# Fitting a nanobody to a tryptophan synthase beta chain-like protein

A surface that mixes oily side chains with charges poses a chemical problem: a binder must cover the hydrocarbon without stripping water from polar groups it cannot pair. Here that surface belongs to a tryptophan synthase beta chain-like protein from Gammaproteobacteria, possibly a single domain of it. The binder is a nanobody with three binding loops, CDR1 to CDR3. All structures and binding outcomes here are computational predictions, not measurements.

Target sequence: MRLIDNMVLEELFVQARSADRKRTHLLLHASHQEKVQRLLIAMVEGSYVEAHFHELPHQWEMFIVLQGEVQVCLHDEAGKVRQEQHFGPAHEAMIVELAPGDIHSVTCISERALLLEVKEGPFDPSFAKAFIQ

Starting nanobody: QVQLVESGGGLVQPGGSLRLSCAASGFSVRLYFMYWVRQAPGKGPEWLSHMSPLDGITKYTDSVKGRFTISRDNAKNTLYLQMNSLKPDDTAVYYCVALEYDFGAYLYWGQGTQVTVSS

This is the structural model for those sequences.
């Protein structure tokens, strides 16, 4: 049994506040070969995930807003917002499911938000975008 | 600003040992999947070992299993690779890598440190 307790969650928010993107993640699976990949995302006010879609044809995405509130926008190919929805425990919905082709953006609109994301694995790190220091 | 700085490379004779260090800043090594990757001249990158966040579960590729040990010091925010029983085939540039994986997937690479195993 492993506890992901409030101390770990606060550590994530501390790191999120200092990060340029105003968010951080915690991967919960032990190996990229796991069939169910699970992660926490801690976001603070000002965190914005630009409109994107998942290029891998099998990679569905679902996330649950455990704390706080986020805005999710669906975009058309020209970048125009065609749908907007708020999610969180205080709203009618806190679970978001996205198909790989859905062009979406995510904004933290509360002081902070905690998300649990579930993705189909496996994940191959060689497909990740590289940053050169 | 995320930064990874490797050190500890050098010239060593076959059978020798080296300990590589990777000083991280801008994030906690405790919270990220951390990797050691090497690249020999004319070859693609080889992913040697990783350490999972929190529990620190380790995995090794077959070519280094039993000889190399990944570890971390969370207080110093530093990742290590202990390399024992070094062989000429271990000659490469060794990189520390961190995975950012939230809505997208990104790799932060250090500058690399050269390890040369030669008699």
């Amino acid at each position: 049994m492993r506890l992901i307790d409030n101390m770990v969650l606060e550590e994530l928010f501390v790191q999120a506040r200092s990060a340029d993107r105003k968010r951080t993640h915690l991967l919960l699976h032990a190996s990229h070969q796991e069939k169910v990949q699970r992660l926490l995302i801690a976001m603070v006010e000002g965190s914005y995930v630009e409109a994107h879609f998942h290029e891998l044809p099998h990679q569905w995405e679902m996330f649950i807003v455990l704390q706080g509130e986020v805005q999710v926008c669906l975009h058309d190919e020209a970048g125009k917002v065609r749908q907007e929805q708020h999610f969180g425990p205080a709203h009618e919905a806190m679970i978001v499911e996205l198909a790989p082709g859905d062009i979406h953006s995510v904004t933290c609109i509360s002081e902070r938000a905690l998300l649990l994301e579930v993705k189909e694995g496996p994940f191959d790190p060689s497909f990740a975008k590289a940053f050169i220091q | 600003q995320v930064q990874l700085v490797e050190s500890g490379g050098g010239l060593v004779q076959p059978g020798g040992s080296l300990r590589l260090s990777c000083a991280a800043s801008g994030f906690s090594v405790r919270l990220y999947f951390m990797y050691w990757v090497r690249q020999a001249p004319g070859k693609g990158p080889e992913w040697l070992s990783h350490m999972s966040p929190l529990d620190g579960i380790t995995k090794y590729t077959d070519s280094v299993k039993g000889r190399f040990t990944i570890s971390r010091d969370n207080a110093k925010n530093t990742l290590y690779l202990q390399m024992n029983s070094l062989k000429p085939d271990d000659t490469a540039v060794y990189y520390c890598v961190a995975l950012e994986y939230d809505f997208g997937a990104y790799l932060y690479w250090g500058q690399g440190t050269q390890v040369t195993v030669s008699s």

Residues are numbered sequentially along each chain, without an antibody numbering scheme. Each mutant is made from the running best and compared with it, and mutations always refer to the binder.

## The target's Leu26–His32 stretch and its surroundings

The first mutant combines F33L in CDR1 with P53I in CDR2. Binder Phe33 rests on target Leu27 and His32, and Pro53 on target Leu26 and Leu27. The mutant scores below the starting design and cannot be placed reliably on the target. Losing proline's backbone constraint or the aromatic face may matter, but the effects cannot be separated.

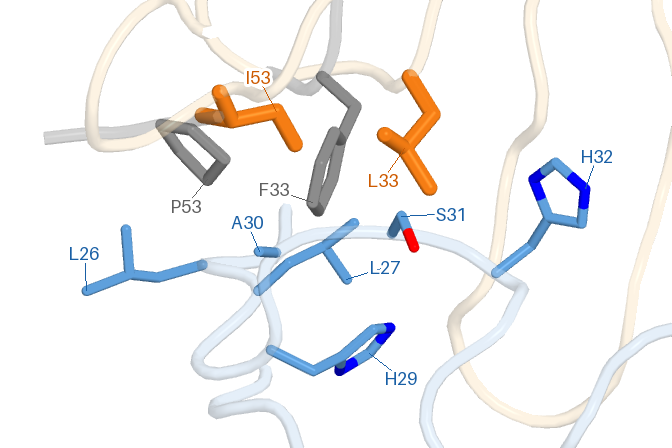
F33L and P53I beside target Leu26, Leu27 and His32, with old side chains gray, new ones orange and target residues blue. Each close-up shows one of several predicted models, with close polar atoms joined by dashes; the text goes by what most predictions agree on, which may be fewer bonds.

Next come F27L, F33H and D55Y. Binder Phe27 only grazes target Gln15, Phe33 covers Leu27 and His32, and Asp55 forms a salt bridge with target Arg2. This mutant scores about level with the start, which stays the running best. The new His33 hydrogen-bonds to the target backbone at Leu27 and His29, Tyr55 lies against Arg2 and bonds to the Leu3 backbone, and position 27 remains marginal. These gains may simply offset the lost salt bridge and other contacts.

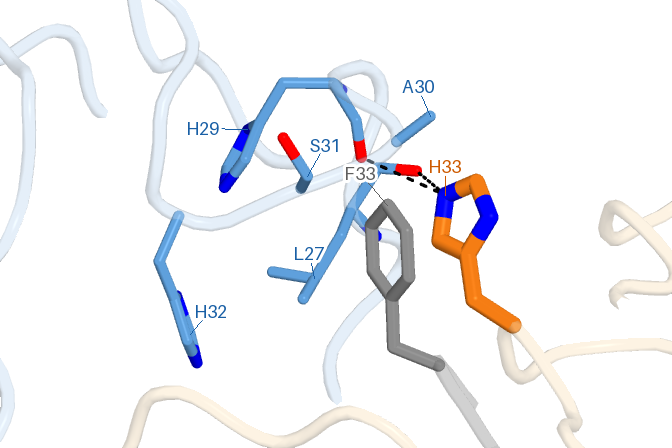
F33H near target Leu27, His29 and Ala30.

## The Ile41 pocket and the CDR1 and CDR2 contacts

L31F, D55F and F103W arrive together. Binder Leu31 touches target helix residues Glu11 and Leu12, Asp55 pairs with Arg2, and CDR3's Phe103 fills a largely hydrophobic pocket including Ile41, Val49 and Val106. The calculation favors this mutant, and it becomes the running best. Phe31 extends to target Gln15 and Leu26, Phe55 covers Arg2, Leu3 and Ile4, and Trp103 adds a hydrogen bond to Glu61. Larger rings plausibly bury more surface, though no single mutation can take the credit.

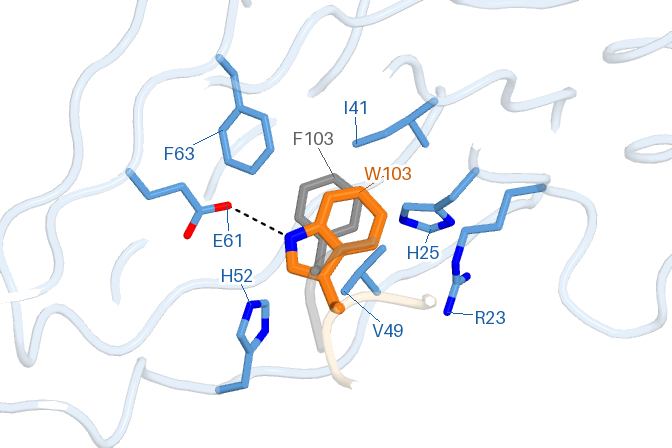
F103W among target Ile41, Val49, His52 and Glu61.

Another mutant carries F33N, L54I and Y101F. Binder Phe33 spans target Leu27 and His29 to His32, and Leu54 touches Val8 and Leu26. Tyr101 lies across target His25, Leu27 and Leu39 and hydrogen-bonds to Lys119. The result scores far below the running best, with no dependable binding position. Removing the tyrosine hydroxyl, shrinking position 33 or moving leucine's branch point could each contribute.

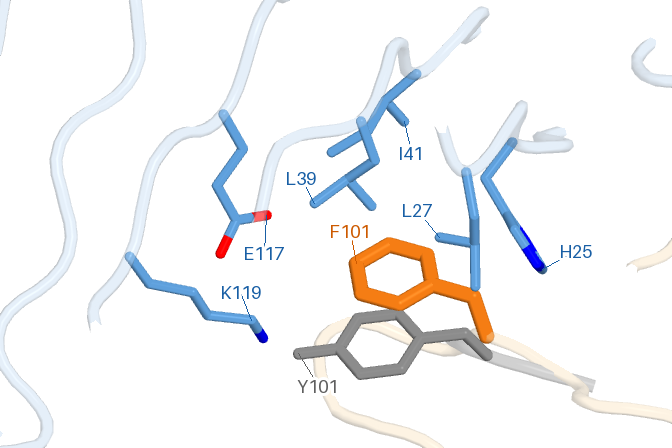
Y101F beside target His25, Leu27, Leu39 and Lys119.

S28H and F33M both alter CDR1, where Ser28 now only brushes target Gln15 and Phe33 covers the stretch around Leu27. Scoring above the running best, this mutant replaces it. His28 also makes little contact, while Met33 settles on target Leu27 and Ser31. Binder Trp47 and Leu107 both gain contact with target Pro125. Flexible methionine may let the surfaces seat better, but its effect is not isolated.

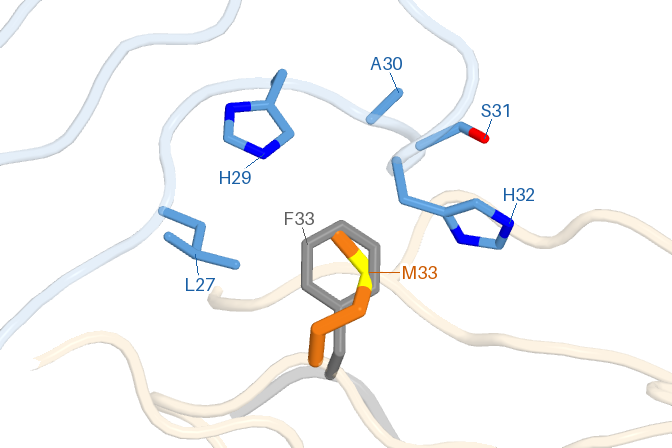
F33M near target Leu27, Ser31 and His32.

## The target's two ends and the pocket between them

F55M alone replaces the CDR2 ring that lies on target Arg2 and Ile4. It is disfavored by the calculation. Met55 keeps Arg2 but loses Ile4, and neighboring Leu54 slips off target Val8. A broad, flat side chain probably spans this patch better than a thin chain does.

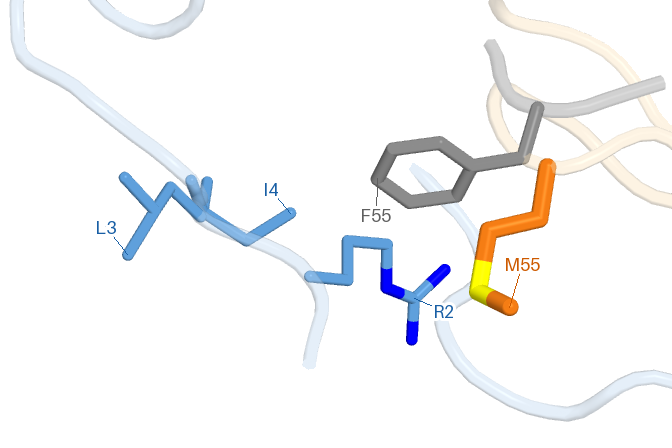
F55M beside target Arg2, Leu3 and Ile4.

F55Y is then paired with L107Q. Phe55 covers target Arg2 and Ile4, while CDR3's Leu107 touches Pro125, Ala128 and Ala130 and makes backbone hydrogen bonds with Lys129 and Phe131. The mutant scores far below the running best and yields no trustworthy complex. Both mutations add polarity at nonpolar contacts, a possible cost that cannot be assigned to either.

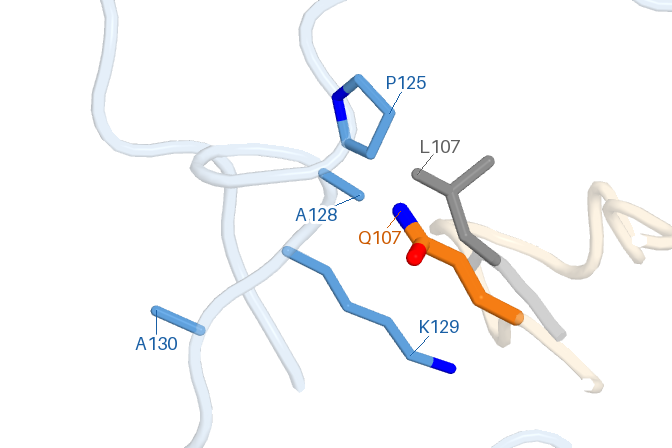
L107Q near target Pro125, Ala128, Lys129 and Ala130.

H28T comes with the reversion W103F. Binder His28 skims target Gln15, and Trp103 contacts Arg23, Ile41, Val49 and His52. The calculation strongly disfavors the pair. Yet Thr28 hydrogen-bonds to Gln15, and Phe103 reaches widely around the pocket, including Met43, Phe63 and Leu115. Binder Phe31 does lose Gln15 and Phe55 loses Ile4, but the contacts do not clearly explain so large a drop.

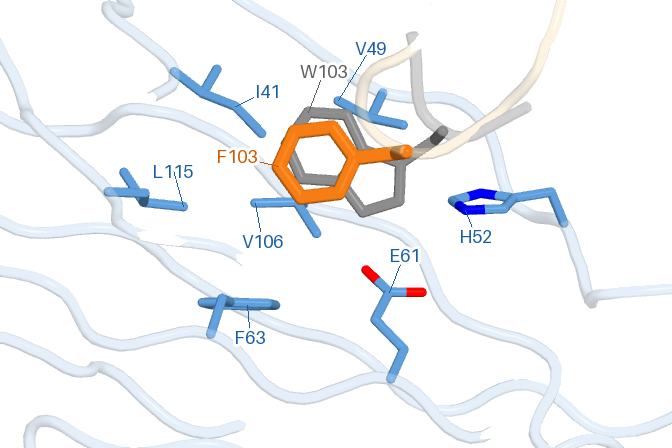
W103F among target Ile41, Val49, His52, Phe63 and Val106.

## Charged and hydrophobic patches around the site

D102S changes the CDR3 aspartate that forms salt bridges with target Arg21 and Arg23. This single mutation scores far below the running best. Ser102 keeps a hydrogen bond to Arg23, but a neutral hydroxyl cannot balance the arginines' charge. That lost pairing is the likely cause, even though new hydrogen bonds appear elsewhere.

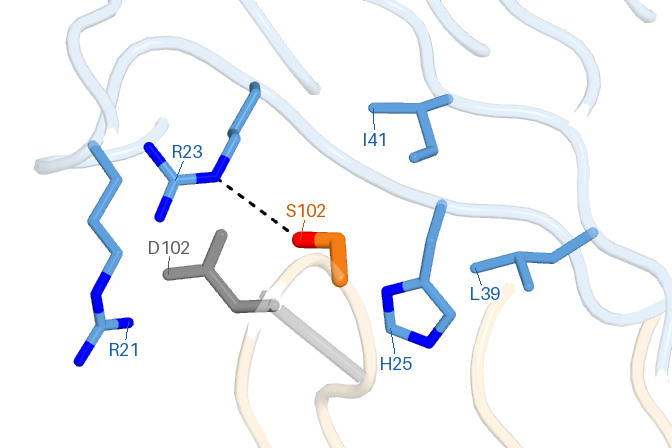
D102S beside target Arg21 and Arg23.

S52L, L54R and Y108E follow. Binder Ser52 sits against target Ala30, Leu54 against Val8 and Leu26, and Tyr108 against Phe131. This combination is heavily disfavored, and its placement on the target is uncertain. L54R and Y108E put charges where hydrophobic contacts were, and S52L may crowd Ala30, so any could be responsible.

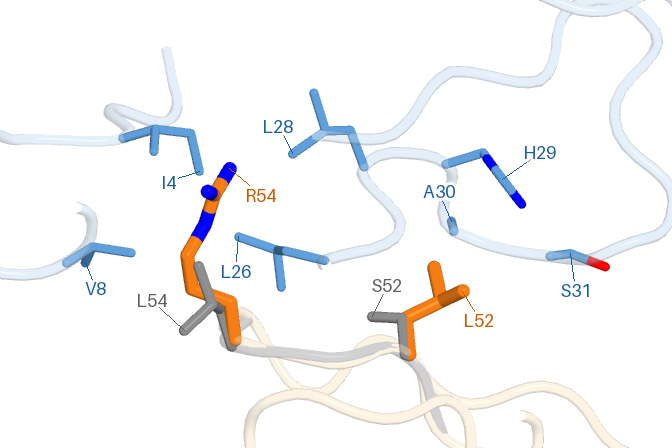
L54R and S52L, overlaid on the running best's pose, near target Val8, Leu26 and Ala30.

R30K accompanies F55Y. Binder Arg30 pairs with target Glu11, and Phe55 rests on Arg2 and Ile4. The mutant lands far below the running best. Lys30 preserves the salt bridge, while Tyr55 trades Ile4 for a hydrogen bond to the Leu3 backbone. Farther away, binder Asp102 loses its bridge to Arg21 and Tyr101 its backbone bond to His25. Small local changes may shift the whole interface, though which mutation does so is unresolved.

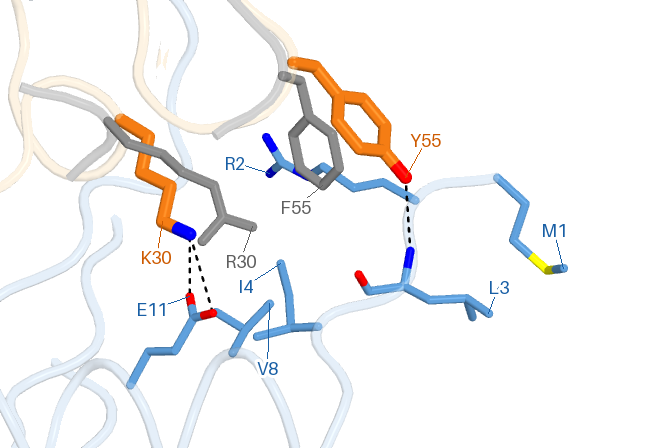
F55Y and R30K near target Arg2, Leu3, Ile4 and Glu11.

E100M, Y101D and L107W all fall in CDR3. Glu100 has no stable partner, Tyr101 lies on target His25, Leu27, Leu39 and Lys119, and Leu107 sits by Pro125 and Ala128. The calculation disfavors this mutant by a wide margin. Met100 still finds no partner, and Trp107 keeps only Pro125. Asp101 turns to the target's Arg21 and Arg23, while binder Asp102 ends up near the like-charged Glu117. The loop seems to rearrange, with new salt bridges failing to repay the lost packing.

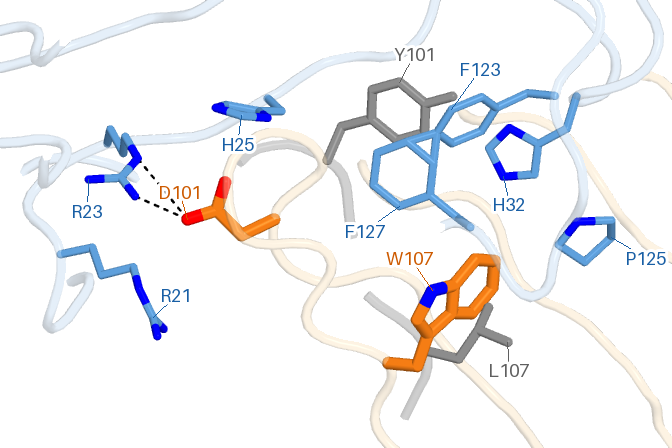
Y101D and L107W with target Arg21, Arg23, His25 and Pro125.

## The Phe123 loop and the Arg2–Ile4 patch

F55L is combined with A105Q. Phe55 covers target Arg2 and Ile4, while Ala105 touches Phe123 and shares a backbone hydrogen bond with Lys129. The mutant scores below the running best. Gln105 retains its contacts and adds Ala128, whereas Leu55 keeps only Arg2, which points tentatively to position 55.

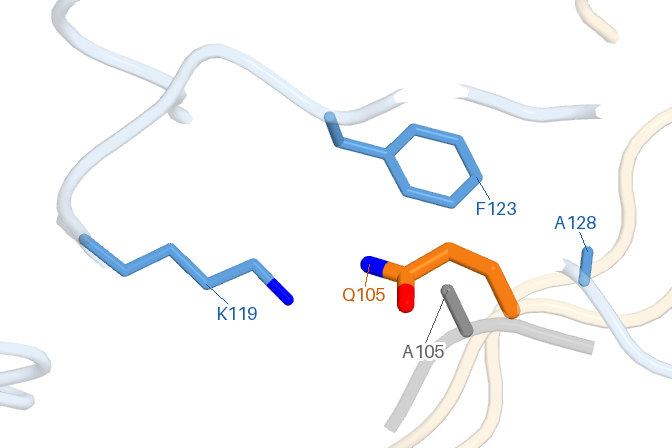
A105Q beside target Phe123 and Ala128.

F55L by itself removes the same ring from target Arg2 and Ile4. It too is disfavored. Leu55 again misses Ile4, so this mutation could account for the previous result without A105Q. As with methionine, hydrophobicity seems insufficient without the ring's shape and reach.

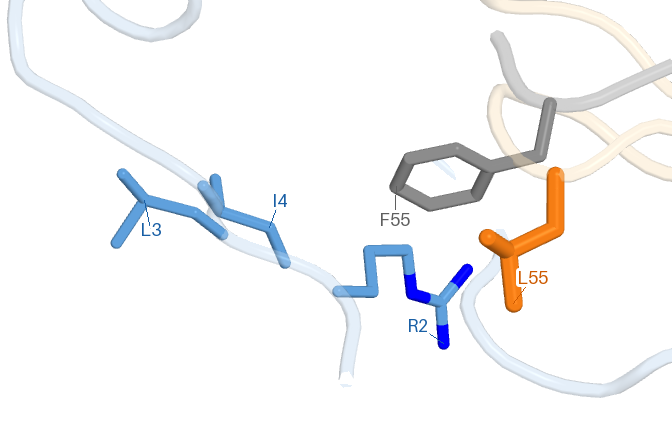
F55L beside target Arg2, Leu3 and Ile4.

## CDR1 facing target His25 and His32

Y32R replaces a CDR1 tyrosine that touched target His25 in the starting design but has no steady contact in the running best. The mutant scores above the running best and is carried forward. Arg32 hydrogen-bonds to target Thr24 and the His25 backbone, and also lies against His25. Its long, flexible chain probably brings hydrogen-bond donors to groups that tyrosine left unused.

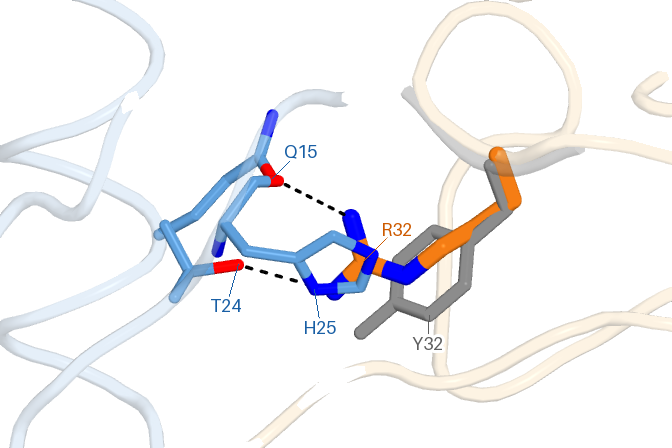
Y32R near target Gln15, Thr24 and His25.

Y35K alters the binder tyrosine that hydrogen-bonds to target His32 and rests on both His32 and Pro125. It scores far below the running best. Lys35 hardly reaches His32, binder Trp47 loses Pro125, and Met33 loses Leu27. The ring likely supports this cluster of contacts in a way that a flexible, charged chain cannot.

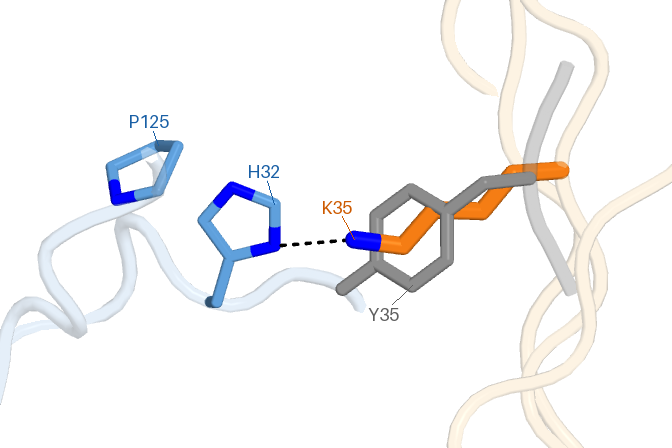
Y35K beside target His32 and Pro125.

## What this surface asks of a binder

The overall best carries S28H, L31F, Y32R, F33M, D55F and F103W. It scores far above the start, and its interface is predicted with confidence.

Final nanobody: QVQLVESGGGLVQPGGSLRLSCAASGFHVRFRMMYWVRQAPGKGPEWLSHMSPLFGITKYTDSVKGRFTISRDNAKNTLYLQMNSLKPDDTAVYYCVALEYDWGAYLYWGQGTQVTVSS

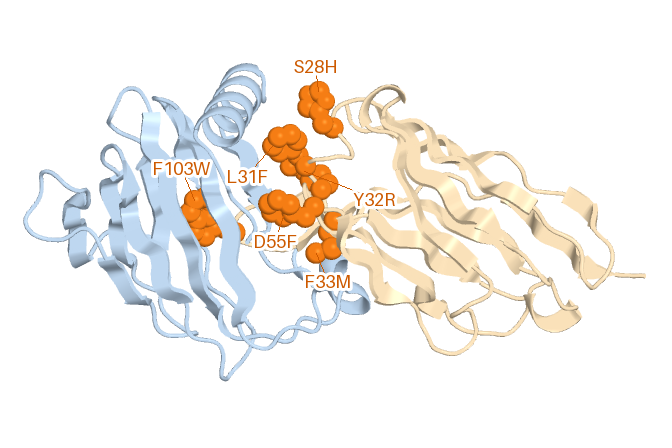
The final complex, with the target pale blue, the binder pale orange and side chains that differ from the start as orange spheres.

Single mutations give the clearest guidance. The predictions favor binder Asp102 facing target Arg21 and Arg23, Tyr35 against His32 and Pro125, and Arg32 donating hydrogen bonds at Thr24 and His25. Over target Arg2 and Ile4, they prefer Phe55 to methionine or leucine.

Combined mutations give weaker support for Phe31 on the target's Val8–Gln15 helix, Met33 on Leu27, and Trp103 in the Ile41 pocket. They also suggest keeping Tyr101 across the target's strands, Arg30 beside Glu11, and the nonpolar Pro53, Leu54 and Leu107.

The predictions argue against neutralizing position 102, removing the rings at 35 or 55 and, less certainly, putting polar or charged groups on hydrophobic contacts. They favor new hydrogen bonds where these leave the existing packing and charge pairing in place.